The target was a KTSC domain protein from Bacillota, or possibly just one domain of that protein, and the binder was a nanobody of 117 residues.

Here is the target's sequence: MSWIIASSTTVARFRYHLETQILEIEFKSGTVYRYFDVPSIVYKNFVNQVDSGGSAGQYFNAHIRGCFRYARV

And here is the nanobody we started from: DVQLVESGGGVVQPGGSLRLSCVASGYTSSISNMGWYRQAPGKEREKVAHIYPLDLTIYADSAKGRFTISRDESKNTVYLQMNSLRPEDTAAYYCRATDSGSPSDYWGQGTLVTVSS

This is the structural model for those sequences.
């Protein structure tokens, strides 16, 4: 699955795996996290935020951080 | 380097249809953030349609209901089917892509669409 490049000071890119419901986020630091059990609507809204020129970091902090189990890759 | 080659532009009557194609080559990883933009004489370049992984499509208001973006991953090609064309759609149409391993945007040279009676 291809990565989506983000326009953000904190998030570099993200990708979503529909069959496993895993959202992967690479931060500008180079660190990658997997977020588990992420509904596809969260992915769609993340894409809409980035597509409209909104901050991926703001979306992450508002809707993903602290909301899903995760593991560092 | 990624190269994008657009085709399918031309002259068409109002109410007509055109199908634009954009073939991507020269990439070292998969292509992401693909889409179409247009620029009419004297106007700013504007988004027409974008396509993201899982075939998630996003359209500008001016394109909704008339234009359809799609892709053929096996051919590294993105299409724009334009129906019910109006004189206001007259513009140079540009393909844009981002290589998933690079922050750089790549643009095609454009294909001209002219809608006139």
């Amino acid at each position: 699955m291809s990565w989506i490049i983000a326009s953000s000071t904190t998030v570099a890119r993200f990708r979503y795996h529909l069959e496993t419901q895993i959202l992967e986020i690479e931060f500008k630091s180079g660190t990658v996290y997997r977020y588990f059990d992420v509904p596809s609507i969260v992915y769609k809204n993340f894409v809409n935020q980035v597509d409209s020129g909104g901050s991926a970091g703001q979306y992450f902090n508002a809707h993903i951080r602290g909301c899903f189990r995760y593991a560092r890759v | 380097d990624v190269q994008l080659v657009e085709s399918g532009g031309g002259v068409v009557q109002p109410g007509g249809s055109l199908r634009l194609s954009c073939v991507a080559s020269g990439y070292t990883s998969s292509i992401s953030n693909m889409g179409w933009y247009r620029q009419a004489p004297g106007k700013e370049r504007e988004k027409v349609a974008h396509i993201y992984p899982l075939d998630l499509t996003i359209y500008a208001d001016s394109a909704k209901g008339r234009f359809t973006i799609s892709r053929d991953e096996s051919k590294n090609t993105v299409y724009l089917q334009m129906n019910s064309l109006r004189p206001e759609d007259t513009a140079a149409y540009y393909c844009r892509a981002t290589d998933s391993g690079s922050p750089s945007d790549y643009w095609g040279q454009g294909t001209l669409v002219t809608v006139s009676s």

The site on the target took in the N-terminal loop from M1 to I5, the strand residues R13 and Y16, and the helical residues L18, Y43, K44, V47, N48 and D51. I number each chain sequentially, without an antibody numbering scheme. Every structure and every effect on binding that I describe was computed, not measured.

At the start, the binder's CDR1 hydrogen-bonded to the target's N-terminal loop, CDR2 lay against that loop and the helical residues, and CDR3 reached the target's I5 and R13. The binder's framework K47 formed a salt bridge with the target's D51. A script chose the edits, always in the binder, and built each candidate on the running best, initially this starting design.

The first candidate carried Y52G and P53A in CDR2. Relative to the running best, the pair was predicted to strongly disfavor complex formation. The binder's Y52 had rested on the target's I4, V47 and D51 and hydrogen-bonded to D51, while P53 had sat against the target's M1, S2 and I4. The candidate had no reliable placement on the target. Losing an aromatic ring and a rigid proline together could have both emptied and loosened the loop.

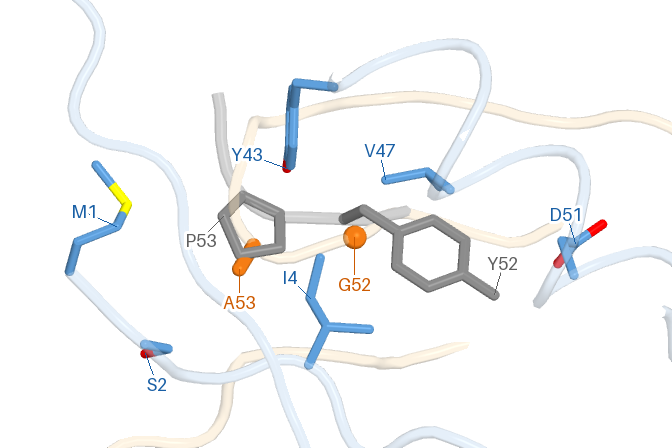
Y52G and P53A are laid onto the earlier pose near the target's I4, Y43, V47 and D51, with old side chains in gray, new ones in orange and target residues in blue. In every panel, a dashed line is a polar contact in that particular model; only those that persist from model to model count as bonds in the text.

Next came S30D and N33G in CDR1, with Y52R. My guess from the modelling was that they weakened binding greatly. The binder's S30 had hydrogen-bonded to the target's S2, and N33 to the backbone of the target's I5. Arginine might in principle pair with the target's D51, but no convincing complex emerged. With both loops altered, I could not single out a cause.

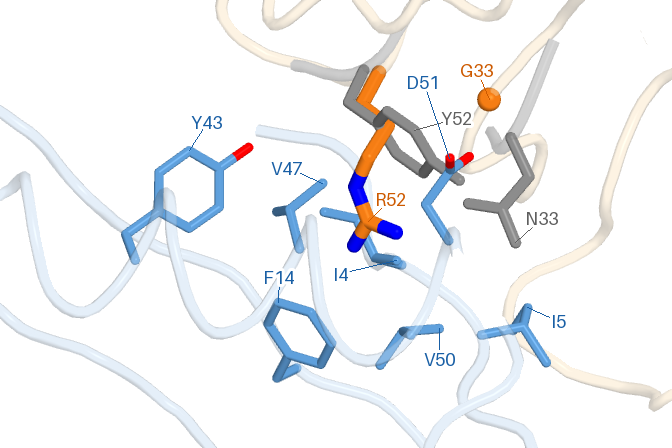
Y52R and N33G are overlaid on the earlier pose, beside the target's I4, I5, V47 and D51.

After Y52D and L56A, the binder was expected to hold the target far more loosely than the running best did. The binder's L56 in CDR2 had leaned on the target's K44 and V47, and alanine offered much less surface to do that with. Aspartate would also have brought a negative charge near the target's D51. Those remained inferences, since the binding geometry was uncertain.

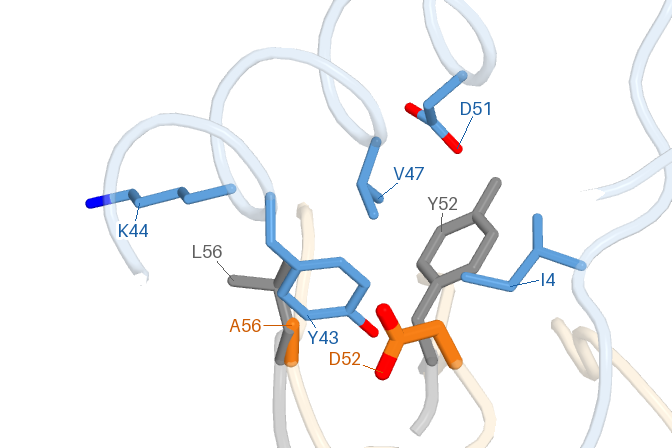
Y52D and L56A appear in the earlier pose with the target's I4, K44, V47 and D51.

The following candidate combined Y52E, L54M and G101Y, and compared with the running best it seemed, in the prediction, much less inclined to form a complex. The binder's L54 in CDR2 had nestled among the target's M1, Y16, L18 and Y43, whereas G101 in CDR3 had no lasting contact. No dependable pose was found. Methionine kept the hydrophobic character, so I suspected the glutamate more, though nothing here separated them.

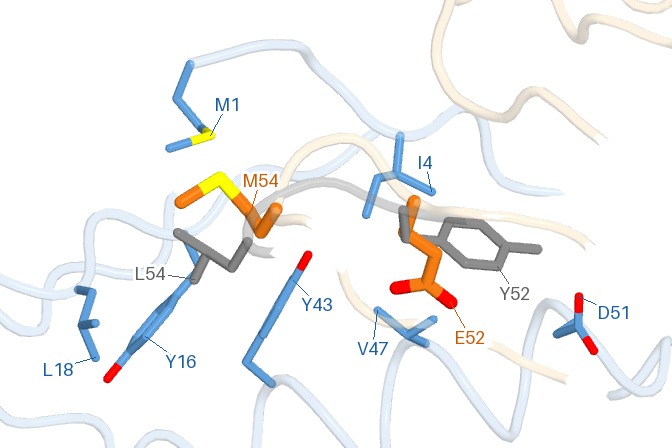
Y52E and L54M are superimposed on the earlier pose, among the target's M1, Y16, L18, Y43 and D51.

Then came N33D, P53I and S102T, and my reading of the computation was that they weakened binding severely. The binder's S102 in CDR3 had made no regular contact, but P53 had both touched the target's N-terminal loop and hydrogen-bonded through its backbone to the target's Y43. The new complex could not be placed with confidence. Isoleucine may have reshaped CDR2, and aspartate lacks the donor group that N33 may have offered the target's I5 backbone.

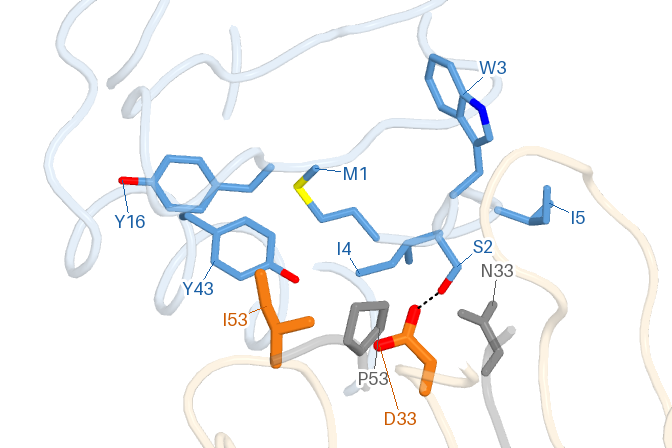
P53I and N33D are shown with the target's M1 to I5, Y16 and Y43.

With L54F and S100K, the modelled grip on the target was far looser than that of the running best. Here too the pose was unresolved. Phenylalanine may have been too bulky for the space leucine had filled among the target's M1, Y16, L18 and Y43. The binder's S100 in CDR3 had made a backbone hydrogen bond to the target's R13, so lysine would have put like charges close together. Either edit could have been responsible.

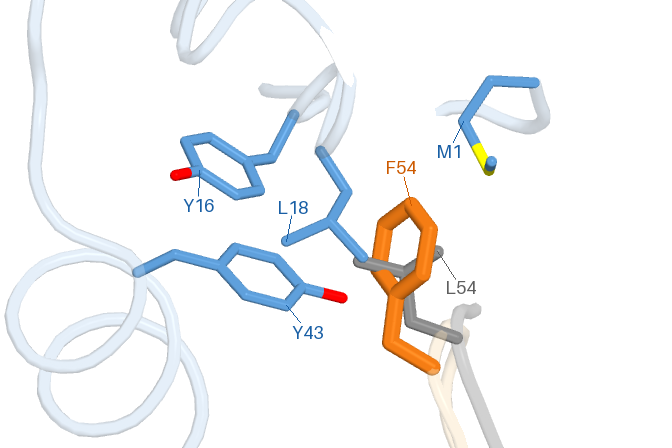
L54F is shown among the target's M1, Y16, L18 and Y43.

Another candidate brought T28I in CDR1, with D99S and D105E in CDR3. Relative to the running best, these were predicted to favor complex formation. None of the original residues had a persistent contact, and afterwards only the binder's S99 grazed the target, at I5. The hydrogen bond from the binder's S30 to the target's S2 actually disappeared. The contacts did not explain the gain, but all three edits were carried forward.

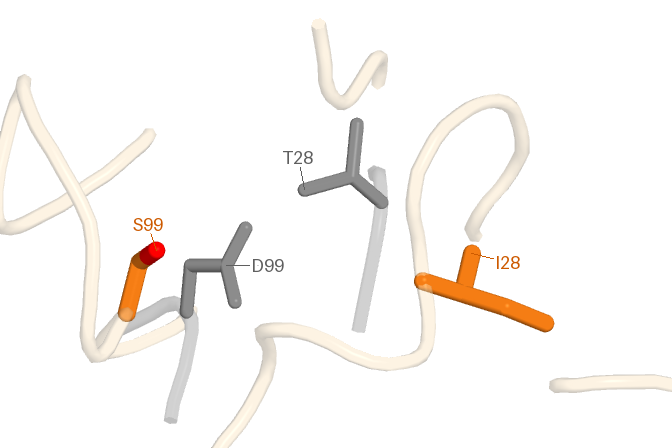
D99S and T28I are shown, with no target residue near enough to be drawn.

On that new running best came Y52R, L56E and S99Y. My guess, on computed evidence, was that they weakened binding drastically. Charged side chains replaced both CDR2 residues that had covered the target's V47, and a large ring replaced the serine that had brushed the target's I5. No trustworthy pose resulted. Burying charge against a hydrophobic surface was one plausible cost.

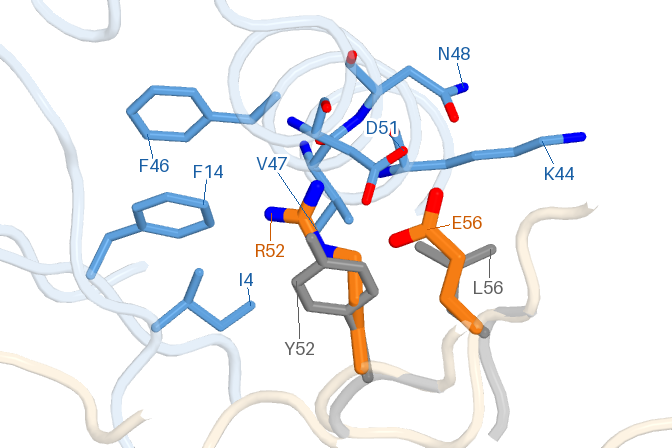
Y52R and L56E are set into the earlier pose near the target's I4, K44, V47, N48 and D51.

After Y52K alone, the binder was predicted to hold on much more weakly than the running best did. It had no well-defined position on the target, and this time a single edit was responsible. Lysine's charge complemented the target's D51, but that was evidently not enough. I inferred that the position needed what tyrosine had supplied: a flat ring over the target's I4 and V47, together with a hydrogen bond to D51.

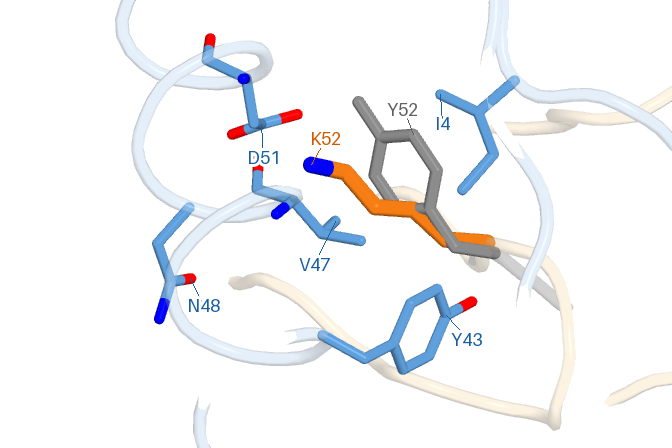
Y52K is overlaid on the earlier pose beside the target's I4, V47 and D51.

G101D, in CDR3, was also tried by itself, and against the running best it appeared in the model to promote complex formation. Where glycine had made no stable contact, aspartate lightly touched the target's I5 and R13. Next door, the binder's S100 gained packing against the target's W3 and recovered the backbone hydrogen bond to R13 seen at the start. A negative charge near that arginine, or a less flexible backbone, may have settled the loop. This edit was kept.

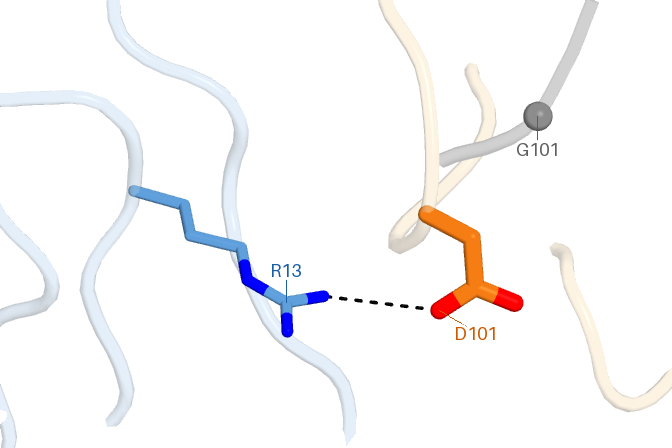
G101D is shown near the target's R13, with the old binder laid onto the new pose.

The next candidate had L54G and I58L in CDR2, plus S99D. From the calculation, I guessed that they weakened binding. The binder's L58 lay against the target's V47, N48 and D51, as isoleucine had, and position 99 still just skimmed the target's I5. Glycine at 54, however, gave up the target's Y16, L18 and Y43 and scarcely reached M1. That vacated hydrophobic patch was the most visible loss, although the other edits may have contributed.

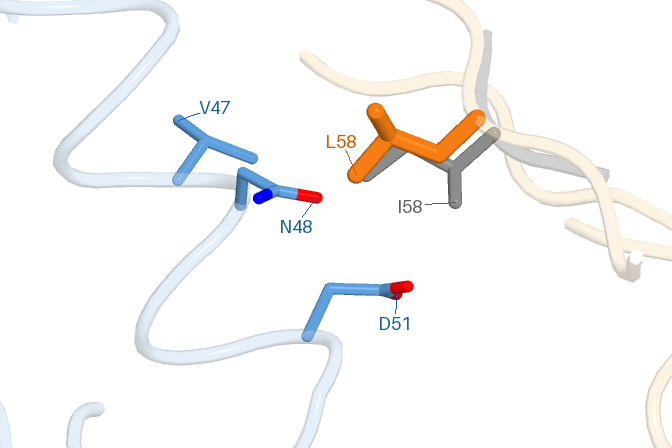
I58L is shown against the target's V47, N48 and D51.

After D101W and S102F, the binder's predicted hold was looser than that of the running best. Aspartate had brushed the target's I5 and R13, and serine had brushed I5, but neither aromatic replacement found a steady partner. The binder's S100 also lost its packing on the target's W3 and its hydrogen bond to R13. The added bulk, or the missing charge, seemed to have unsettled this part of CDR3.

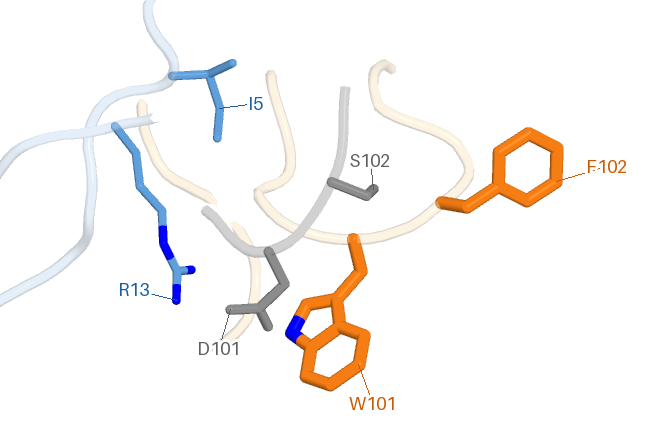
D101W and S102F are shown with the target's I5 and R13.

Then came L56Y with S100D, which were computed to favor the complex relative to the running best. Tyrosine preserved leucine's contacts with the target's K44 and V47 and extended to N48, both packing against it and hydrogen-bonding to it. Aspartate kept serine's contacts with the target's W3 and R13, while adding negative charge near the arginine. Both changes made chemical sense, so I could not divide the credit, and both went forward.

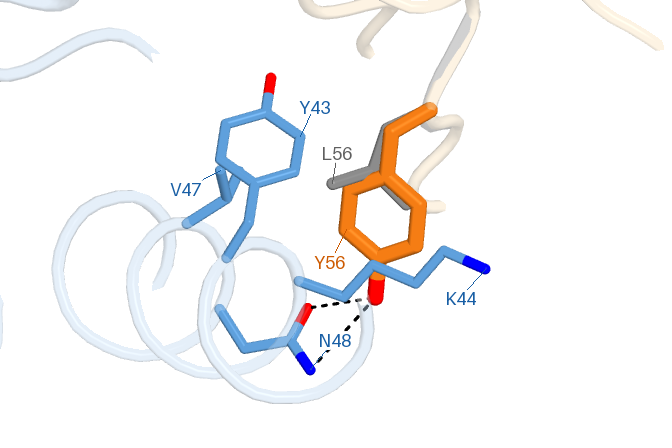
L56Y is shown beside the target's Y43, K44, V47 and N48.

Y56R followed on its own, and my model-based guess was that it weakened binding sharply. The tyrosine had spanned the target's K44, V47 and N48, whereas with arginine no credible pose was found. Arginine can make hydrogen bonds too, but it probably covered the valine poorly and was repelled by the target's K44.

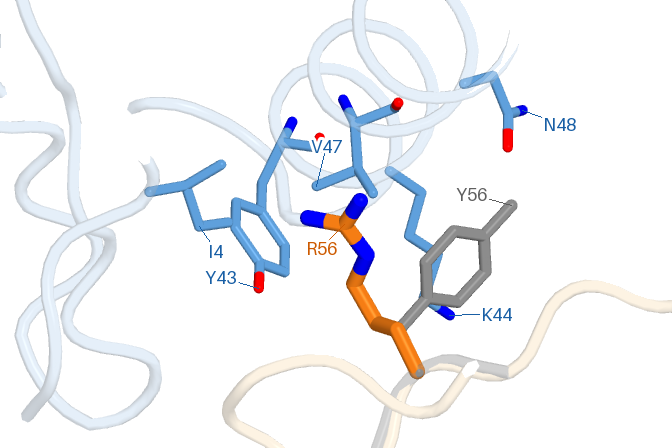
Y56R is placed in the earlier pose near the target's K44, V47 and N48.

With Y56L and D100K, the binder was expected to hold the target far less tightly than the running best did. Leucine still met the target's K44 and V47 but lost N48. Lysine retained the contacts with the target's W3 and R13, and the binder's D101 even gained a salt bridge to R13. That bridge evidently did not make up for the lost tyrosine, the positive charge beside the arginine, or both.

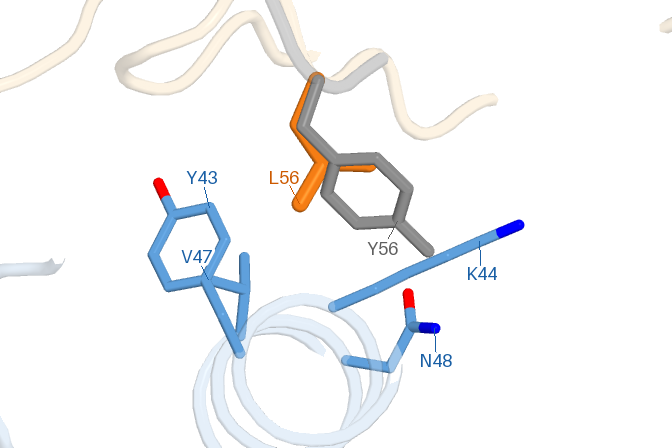
Y56L is shown with the target's Y43, K44, V47 and N48.

Y52K and Y56T came together next, and relative to the running best they were predicted to disfavor complex formation heavily. They removed the rings flanking the target's V47, along with the groups that had hydrogen-bonded to the target's D51 and N48. The pose was again uncertain. Since Y52K had been so damaging alone, this told me little about threonine.

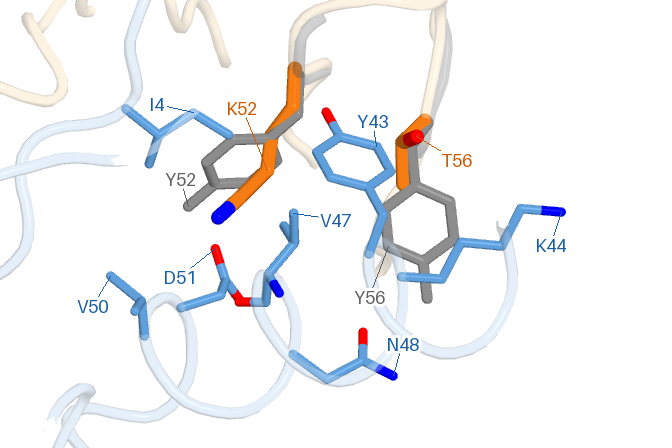
Y52K and Y56T are mapped onto the earlier pose near the target's I4, K44, V47, N48 and D51.

Then there was Y56L with I58L, and my guess from the prediction was a large loss of binding strength. The binder's L58 touched the target's N48 and D51 just as isoleucine had, while L56 again gave up its packing and hydrogen bond with N48. That recurring loss pointed toward the tyrosine's importance, but I58L was never tested alone and could have had a cost of its own.

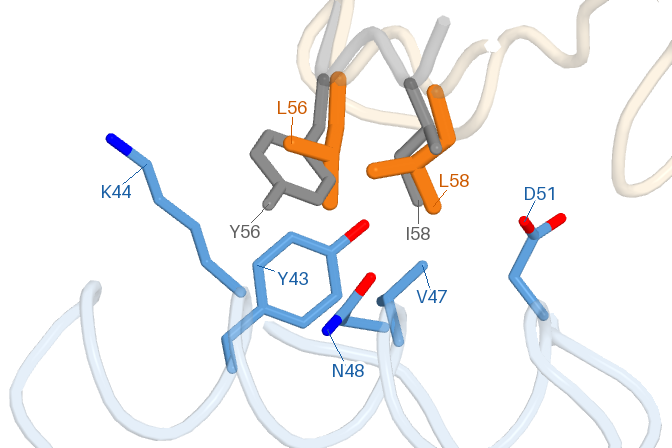
Y56L and I58L are shown along the target's K44, V47, N48 and D51.

The best design overall was therefore the one that emerged from L56Y and S100D, which also carried T28I, D99S, G101D and D105E. It had a confidently modelled interface and was predicted to bind far better than the starting design.

Its sequence was: DVQLVESGGGVVQPGGSLRLSCVASGYISSISNMGWYRQAPGKEREKVAHIYPLDYTIYADSAKGRFTISRDESKNTVYLQMNSLRPEDTAAYYCRATSDDSPSEYWGQGTLVTVSS

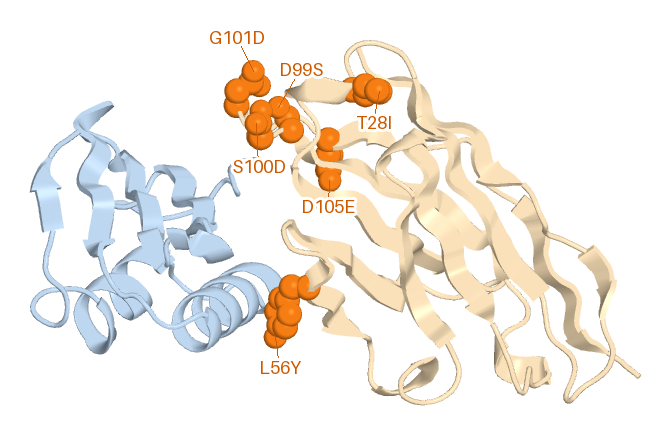
The whole final complex is shown with the target in pale blue, the binder in pale orange and the side chains that differ from the start as orange spheres.

So what did this target want? The predictions favored an interface carried by CDR2, with tyrosine at binder position 52 covering the target's I4 and V47 and hydrogen-bonding to D51, and tyrosine at 56 covering the target's K44 and V47 and hydrogen-bonding to N48. They supported keeping the binder's P53 against the target's I4, leucine at 54 in the patch formed by the target's M1, Y16, L18 and Y43, and isoleucine at 58, though those were only changed alongside other edits. Around that core, the binder's K47 and H50 engaged the target's D51, and its I31 and S32 hydrogen-bonded to the target's N-terminal loop.

In CDR3, the predictions favored small acidic side chains near the target's R13, most clearly at 101 and more tentatively at 100. They argued against a charged residue in place of either CDR2 tyrosine and, with less certainty, against glycine or phenylalanine at 54, lysine at 100, and bulky aromatics at 101 and 102.